Side-chain replacements in a minibinder against dynein light chain

The target was a dynein light chain from the nematode Steinernema, possibly one domain of the full protein. Its binding site comprised exposed strand edges, the largely hydrophobic surface between them, nearby loops and a flanking helix.

Target sequence: MKHLNIAQNSMQYDAGFEFATVHISSLPQPLLEEACNVASASMRNSDHELDVAIDLKRHFDEKHGGYWHCVVGRNFGSFVTHDDGNLCYFKVGKTSVLLFRTYTQLSHFLRCRPT

Starting 64-residue minibinder: MIIFEKDGITVERDEDGNSYLTIKVGSTEVEIFLPKGDRISVATDNYRLVIPALDEKYVIYKDA

A model of the two together, with the target as the first chain:
Amino acid sequence: MKHLNIAQNSMQYDAGFEFATVHISSLPQPLLEEACNVASASMRNSDHELDVAIDLKRHFDEKHGGYWHCVVGRNFGSFVTHDDGNLCYFKVGKTSVLLFRTYTQLSHFLRCRPT
Amino acid sequence: MIIFEKDGITVERDEDGNSYLTIKVGSTEVEIFLPKGDRISVATDNYRLVIPALDEKYVIYKDA
């Protein structure tokens, strides 16, 4: 059974089981829990943080629509300007995860139909 | 020093070995600070980026 303990508003809480500590979130609670659960499951199945980022992005792209972006690492800071209100920044064990959605792709200038 | 800049993604490294990643998408801008000695992994659009510790090389590729 997966253990999940979420704390918001930049507070971290460790309870003796590995759990998610939520620093920032504008996601609905079910989506936030889903993000933490997918991240935790991916970390159990892979030693590579890139796989975690890919798993989260693909999962959310497929299931919730939009264009999702994911950053995974042990220690990084983040600053977000002009987000659309779909972002979370949480920690599972020593691993920090930033997951956010945008309405457009990175390469929207290059995403034109083939000529 | 900028070591990668394309499609709204910028990766910089300073003299102390810290890395700075900027991801600009529409009106959203995300700035990531990575201390020397740490690694981040990024999945955004079809980019897959690994910005490793100072003694490792970074990897940037486009998926599909």

All structures and binding changes here were computed, with nothing measured in the lab. Each design was made from the best design so far, and its replacements were carried forward only where stated.

1. The first replacements were V30→A/V50→I. Binder V30 had rested against target V80 and F100, and binder V50 against target L50. The variant was predicted to bind more favorably than the start, and both replacements were kept. A30 retained only target F100, I50 still met target L50, and binder I32 shifted from target S78 to L98. A smaller residue at 30 may have let the strand settle, though either replacement could have been responsible.

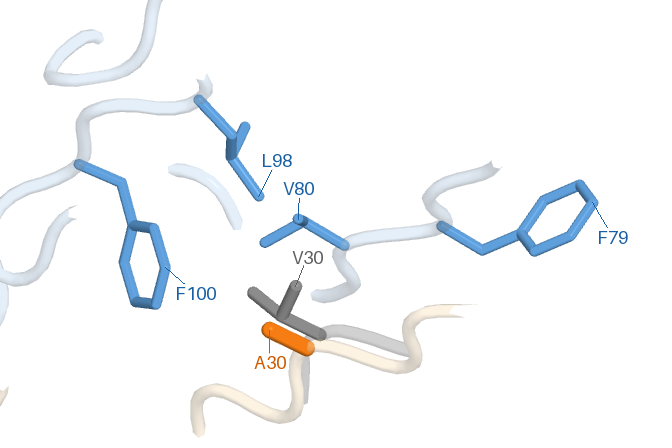
V30→A beside target V80, L98 and F100, with the old side chain gray, the new one orange and target residues blue. Here and below, any dashes link polar atoms that lie close in one sampled model; the text counts only contacts that most of the models share.

2. Next came V25→T/T44→A. V25 had touched target T102, Q105 and L106, while T44 had hydrogen-bonded to target H69. The modelled interaction was severely undermined. Of these target partners, T25 kept only T102, and A44 touched H69 without the side-chain bond. Reduced packing and the missing hydroxyl were both plausible causes.

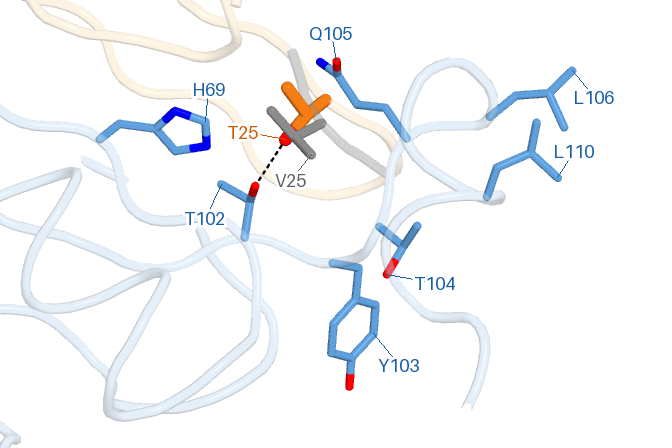
V25→T with target T102, Q105 and L106.

3. In E31→S/Y47→F, E31 had paired its backbone with target F79, and Y47 had leaned on target L106. The predicted result was a loss. Both contacts survived, so neither explained it, although binder T28 lost its bond to target H82 and binder I32 lost contact with target V71.

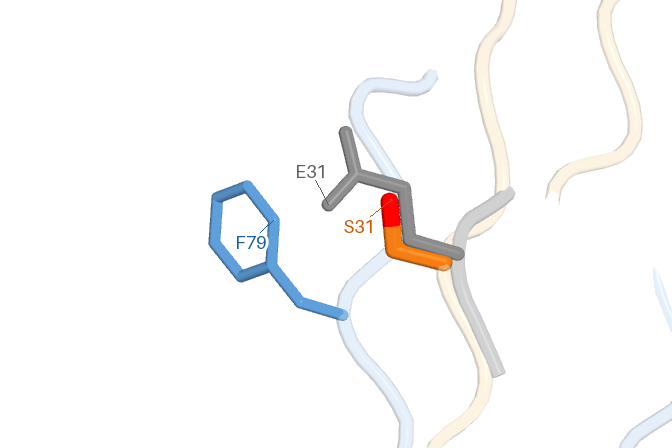
E31→S next to target F79.

4. D7→Y/T44→Y introduced two aromatic rings. D7 had touched target S107, and T44 had bonded to target H69. This was predicted to be a far poorer binder than the best design so far. Y7 only grazed target L106, while Y44 lay against target H69 and L106 without the hydrogen bond. Binder I9 and Y47 both lost target L106, suggesting that the added bulk disturbed existing packing.

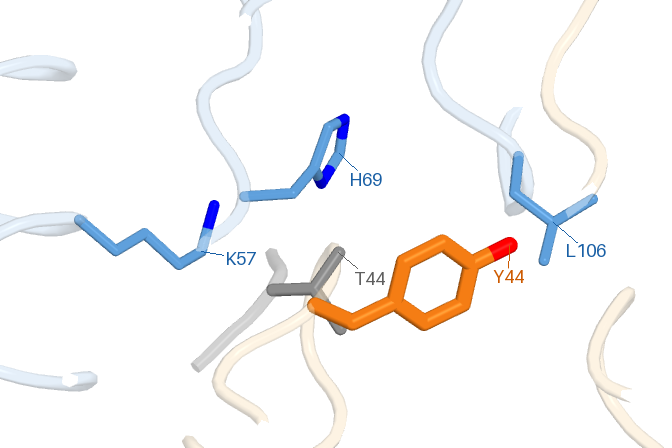
T44→Y among target K57, H69 and L106.

5. G8→M/D45→G altered two loops. G8 had made no consistent contact, whereas D45 had touched target Q105 and L106 and bonded to the latter's backbone. The design underperformed the best design so far in prediction. M8 reached target L106, but G45 only brushed the target. Removing the side chain at 45 may have cost packing and loosened the loop.

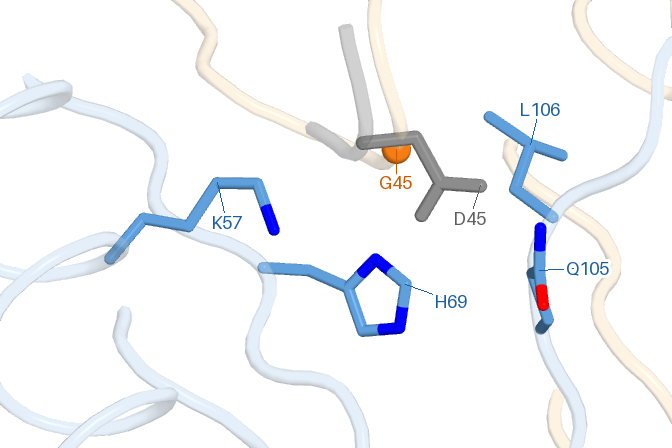
D45→G near target K57, H69, Q105 and L106.

6. With S27→K/D45→L, the outgoing serine had touched target H82, and the aspartate target Q105 and L106. Predicted binding improved, and both replacements were carried forward. K27 made only glancing contacts, while L45 settled against target H69 and Q105. Binder G26 gained a backbone bond to target L106. Leucine's nonpolar surface may have suited the histidine ring, though its effect was not isolated.

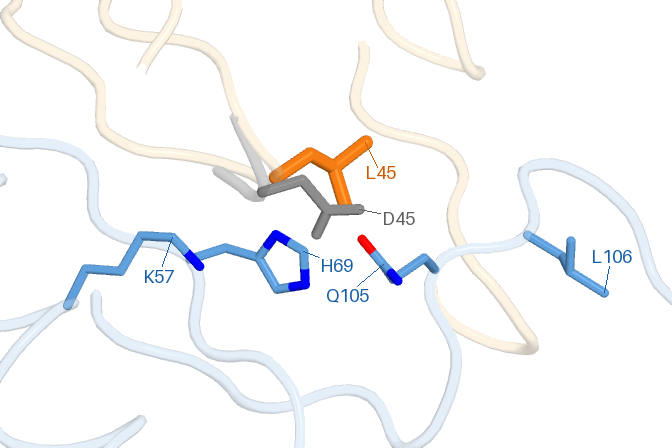
D45→L near target K57, H69, Q105 and L106.

7. V25→H/E29→T followed. V25 had by now contacted target H69, T102 and Q105, and E29 had paired its backbone with target T81. The variant was computed to bind more favorably and became the best design so far. H25 lay against target Y67, H69 and T102 and hydrogen-bonded to T102, while T29 preserved the pairing. A ring able both to pack and to bond plausibly helped, as might threonine's preference for strands.

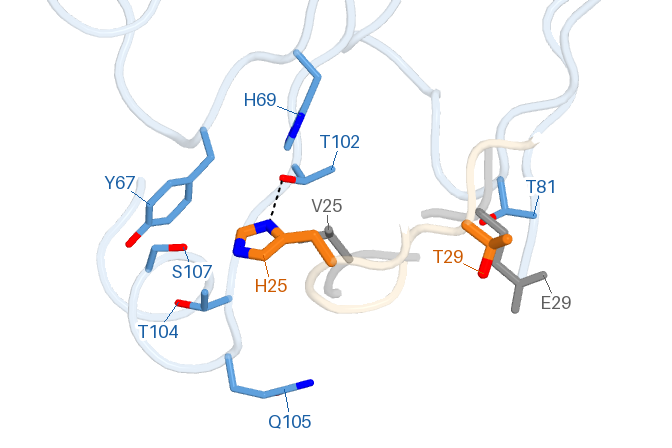
V25→H/E29→T with target Y67, H69, T81 and T102.

8. Before I23→M/A43→K, I23 had skimmed target H69 and F100. A43 had sat against target helix residues A53, I54 and K57, its backbone bonded to target C70. The computed interaction was undermined. M23 met target F100 more fully and K43 kept alanine's partners, but binder I40 lost contact with target V72, and binder S41 its bond to target L50. Either replacement may have nudged this strand out of place.

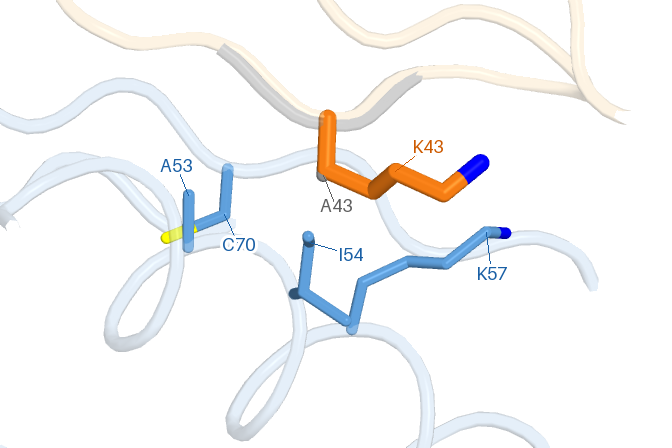
A43→K beside target A53, I54, K57 and C70.

9. I32→L/A43→E changed the same helix-facing alanine and an isoleucine that had rested on target V71 and F76. The prediction was a large loss. Both positions kept their partners, and L32 added target S78, but binder S41 and R48 lost packing with target E49 and L50, respectively. Altered branching at 32 or a confined carboxylate at 43 could have been costly.

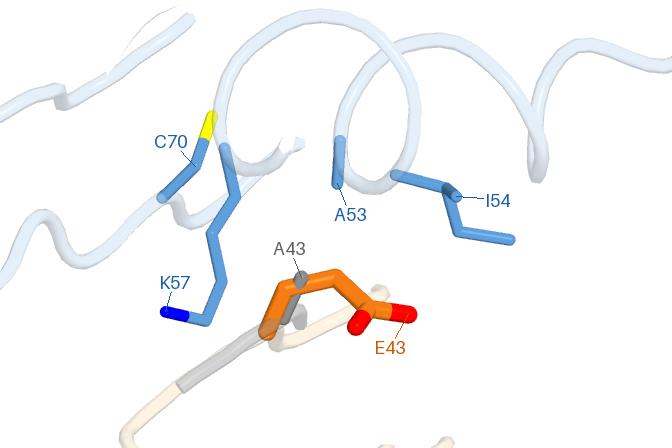
A43→E beside target A53, I54, K57 and C70.

10. In T28→V/R48→Y, T28 had touched target T102, and R48 had lain along target L50 and I54. The design was expected to bind more poorly than the best design so far. V28 added target H82 and F100, and Y48 hydrogen-bonded to target R58, while binder I40 lost target V72. These mostly added contacts did not explain the decline.

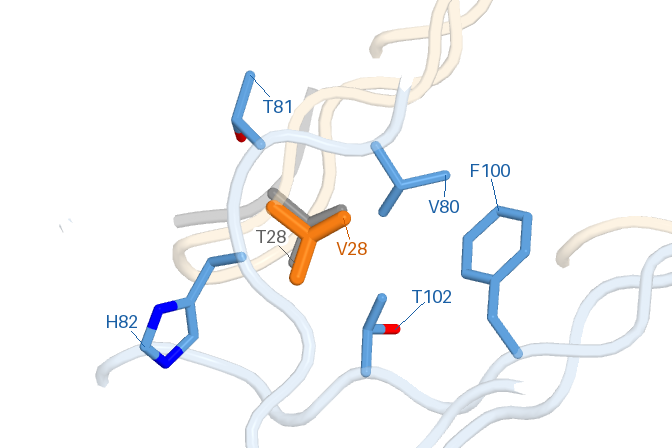
T28→V with target H82, F100 and T102.

11. H25→E/T44→A replaced the histidine nestled against target Y67, H69 and T102, and the threonine bonded to target H69. In the model it underperformed the best design so far. E25 touched only target T102, and both side-chain hydrogen bonds disappeared. A new backbone bond from binder L45 to target H69 apparently could not compensate.

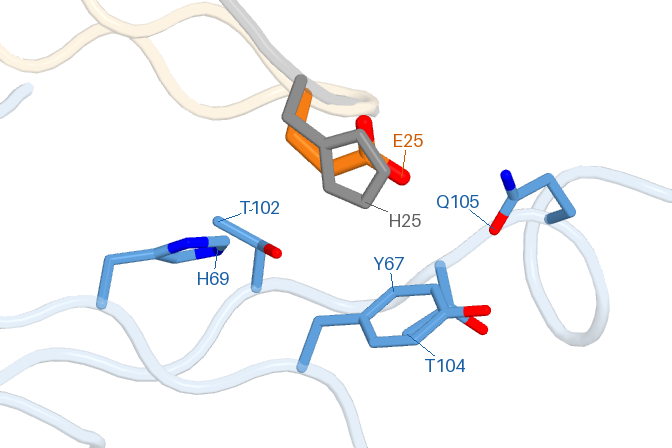
H25→E among target Y67, H69 and T102.

12. For A30→L/S41→G, A30 had contacted target V80 and F100. S41 had touched target E49 and L50 and bonded to the backbones of target L50 and V72. Predicted binding weakened. L30 met target L98 and F100, while G41 kept only the pairing with target V72. Crowding at 30 or loss of the serine hydroxyl may have outweighed a new salt bridge from binder R39 to target E49.

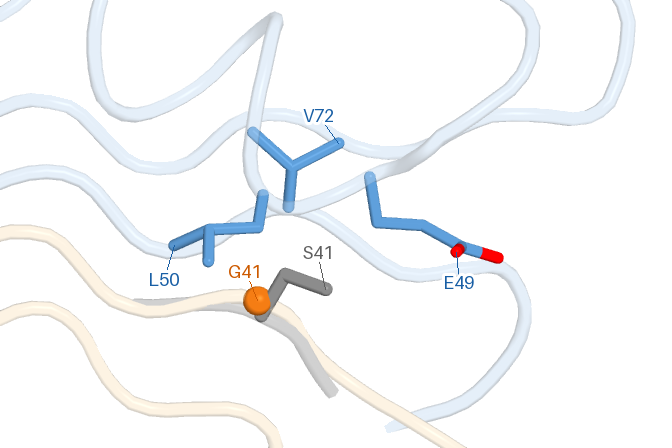
S41→G beside target E49, L50 and V72.

13. F33→H/P35→N involved a phenylalanine whose backbone had paired with target G77 and a proline lightly touching target N75 and F76. The variant was predicted to bind less favorably than the best design so far. H33 kept the pairing, but N35 had no lasting contact. The contacts changed little, so lost proline rigidity was only a possible explanation.

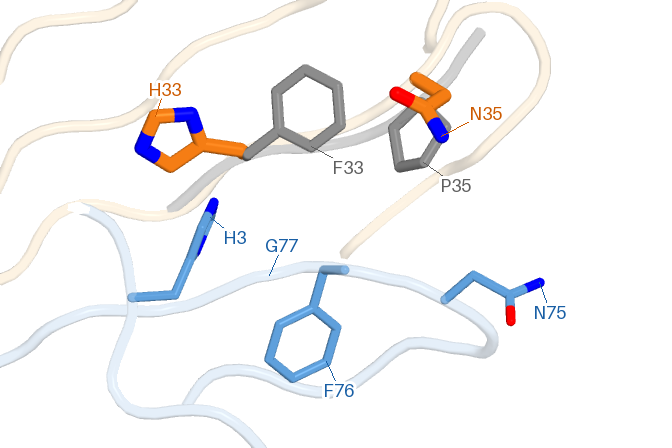
F33→H/P35→N near target N75, F76 and G77.

14. R39→K/A43→K revisited the alanine facing target A53, I54 and K57, along with an arginine that had grazed target E49 and V72 through R74. The predicted strength of the interaction was essentially undisturbed. Both lysines kept those partners, although binder S41 again lost its bond to target L50. Lysine thus seemed tolerable at 43, casting suspicion on I23→M in design 8 without proving it responsible.

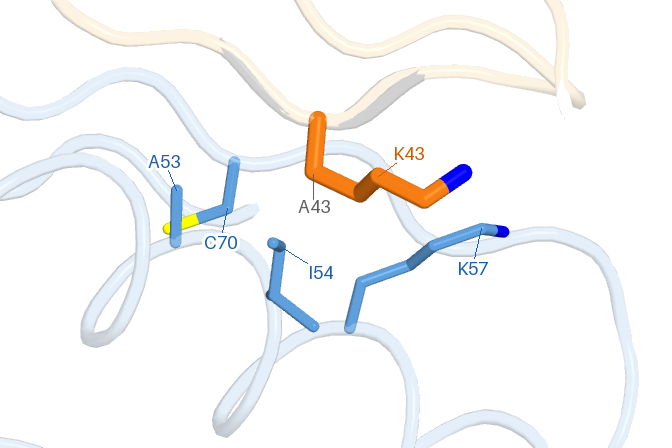
A43→K with target A53, I54, K57 and C70.

15. E31→D/I32→L changed adjacent strand residues, the first paired with target F79 and the second resting on target V71 and F76. The computed outcome was a loss. Those contacts persisted, and L32 added target S78, leaving no obvious cause. Aspartate and leucine generally favor strands less than the residues they replaced, which may have mattered.

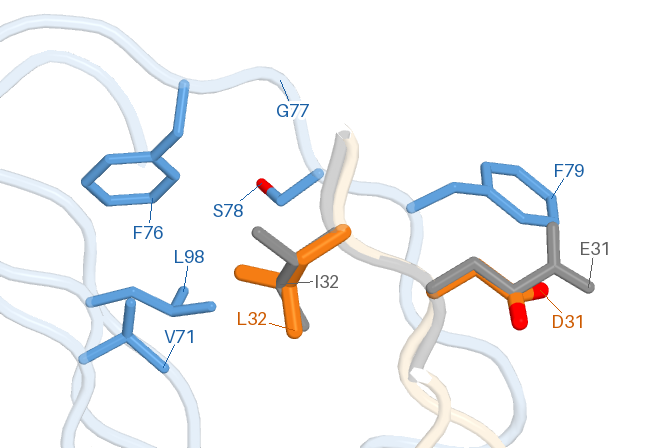
E31→D/I32→L with target V71, F76, S78 and F79.

16. In K27→E/E31→Q, K27 had touched target H82 and made a backbone hydrogen bond with it, while E31 had paired with target F79. Binding was predicted to be on par with the best design so far. E27 only brushed target T81 and Y103, and Q31 preserved the pairing. Neither position appeared to demand a particular charge, although opposing effects could have cancelled.

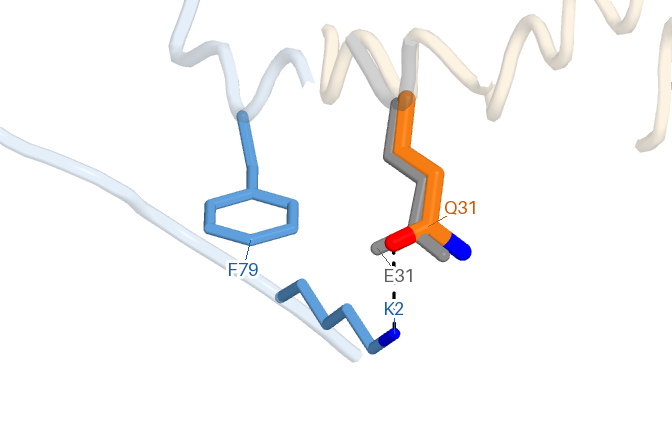
E31→Q near target K2 and F79.

Design 7 was the best overall, carrying V25→H/S27→K/E29→T/V30→A/D45→L/V50→I. It was predicted to bind far better than the start, and its interface was modelled with confidence.

Final sequence: MIIFEKDGITVERDEDGNSYLTIKHGKTTAEIFLPKGDRISVATLNYRLIIPALDEKYVIYKDA

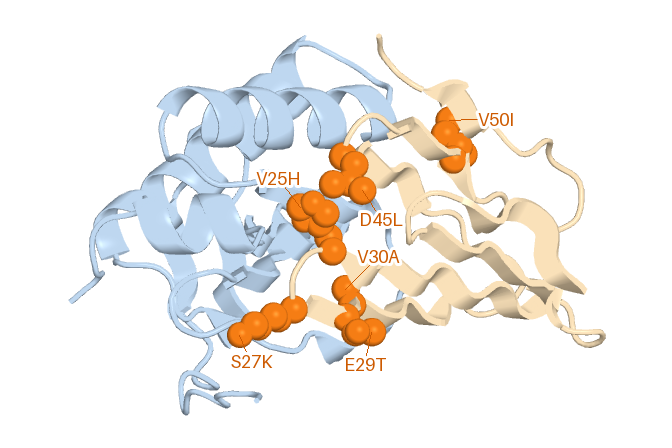
The whole final complex, with the target pale blue, the binder pale orange and side chains that differ from the start as orange spheres.

The predictions favored a binder that paired with two target strand edges: binder positions 29, 31 and 33 with target T81, F79 and G77, and positions 41 and 43 with target V72 and C70. Between them, the branched hydrophobic binder residues I32, I40 and V42 covered the patch at target V71 and F76, with a small alanine at 30 facing target F100. Around target H69, the favored arrangement was histidine at 25, a hydrogen-bonding threonine at 44 and leucine at 45. At the target helix, it was serine at 41 and alanine at 43, with binder R48 and I50 against target L50.

Because replacements came in pairs, these single-position preferences remained inferences. The predictions disfavored designs with glycine at 41 or 45, alanine or tyrosine at 44, threonine or glutamate at 25, leucine at 30 or 32, or glutamate at 43. Charge at 27 and 31 seemed more negotiable, and extra contacts alone did not ensure better predicted binding.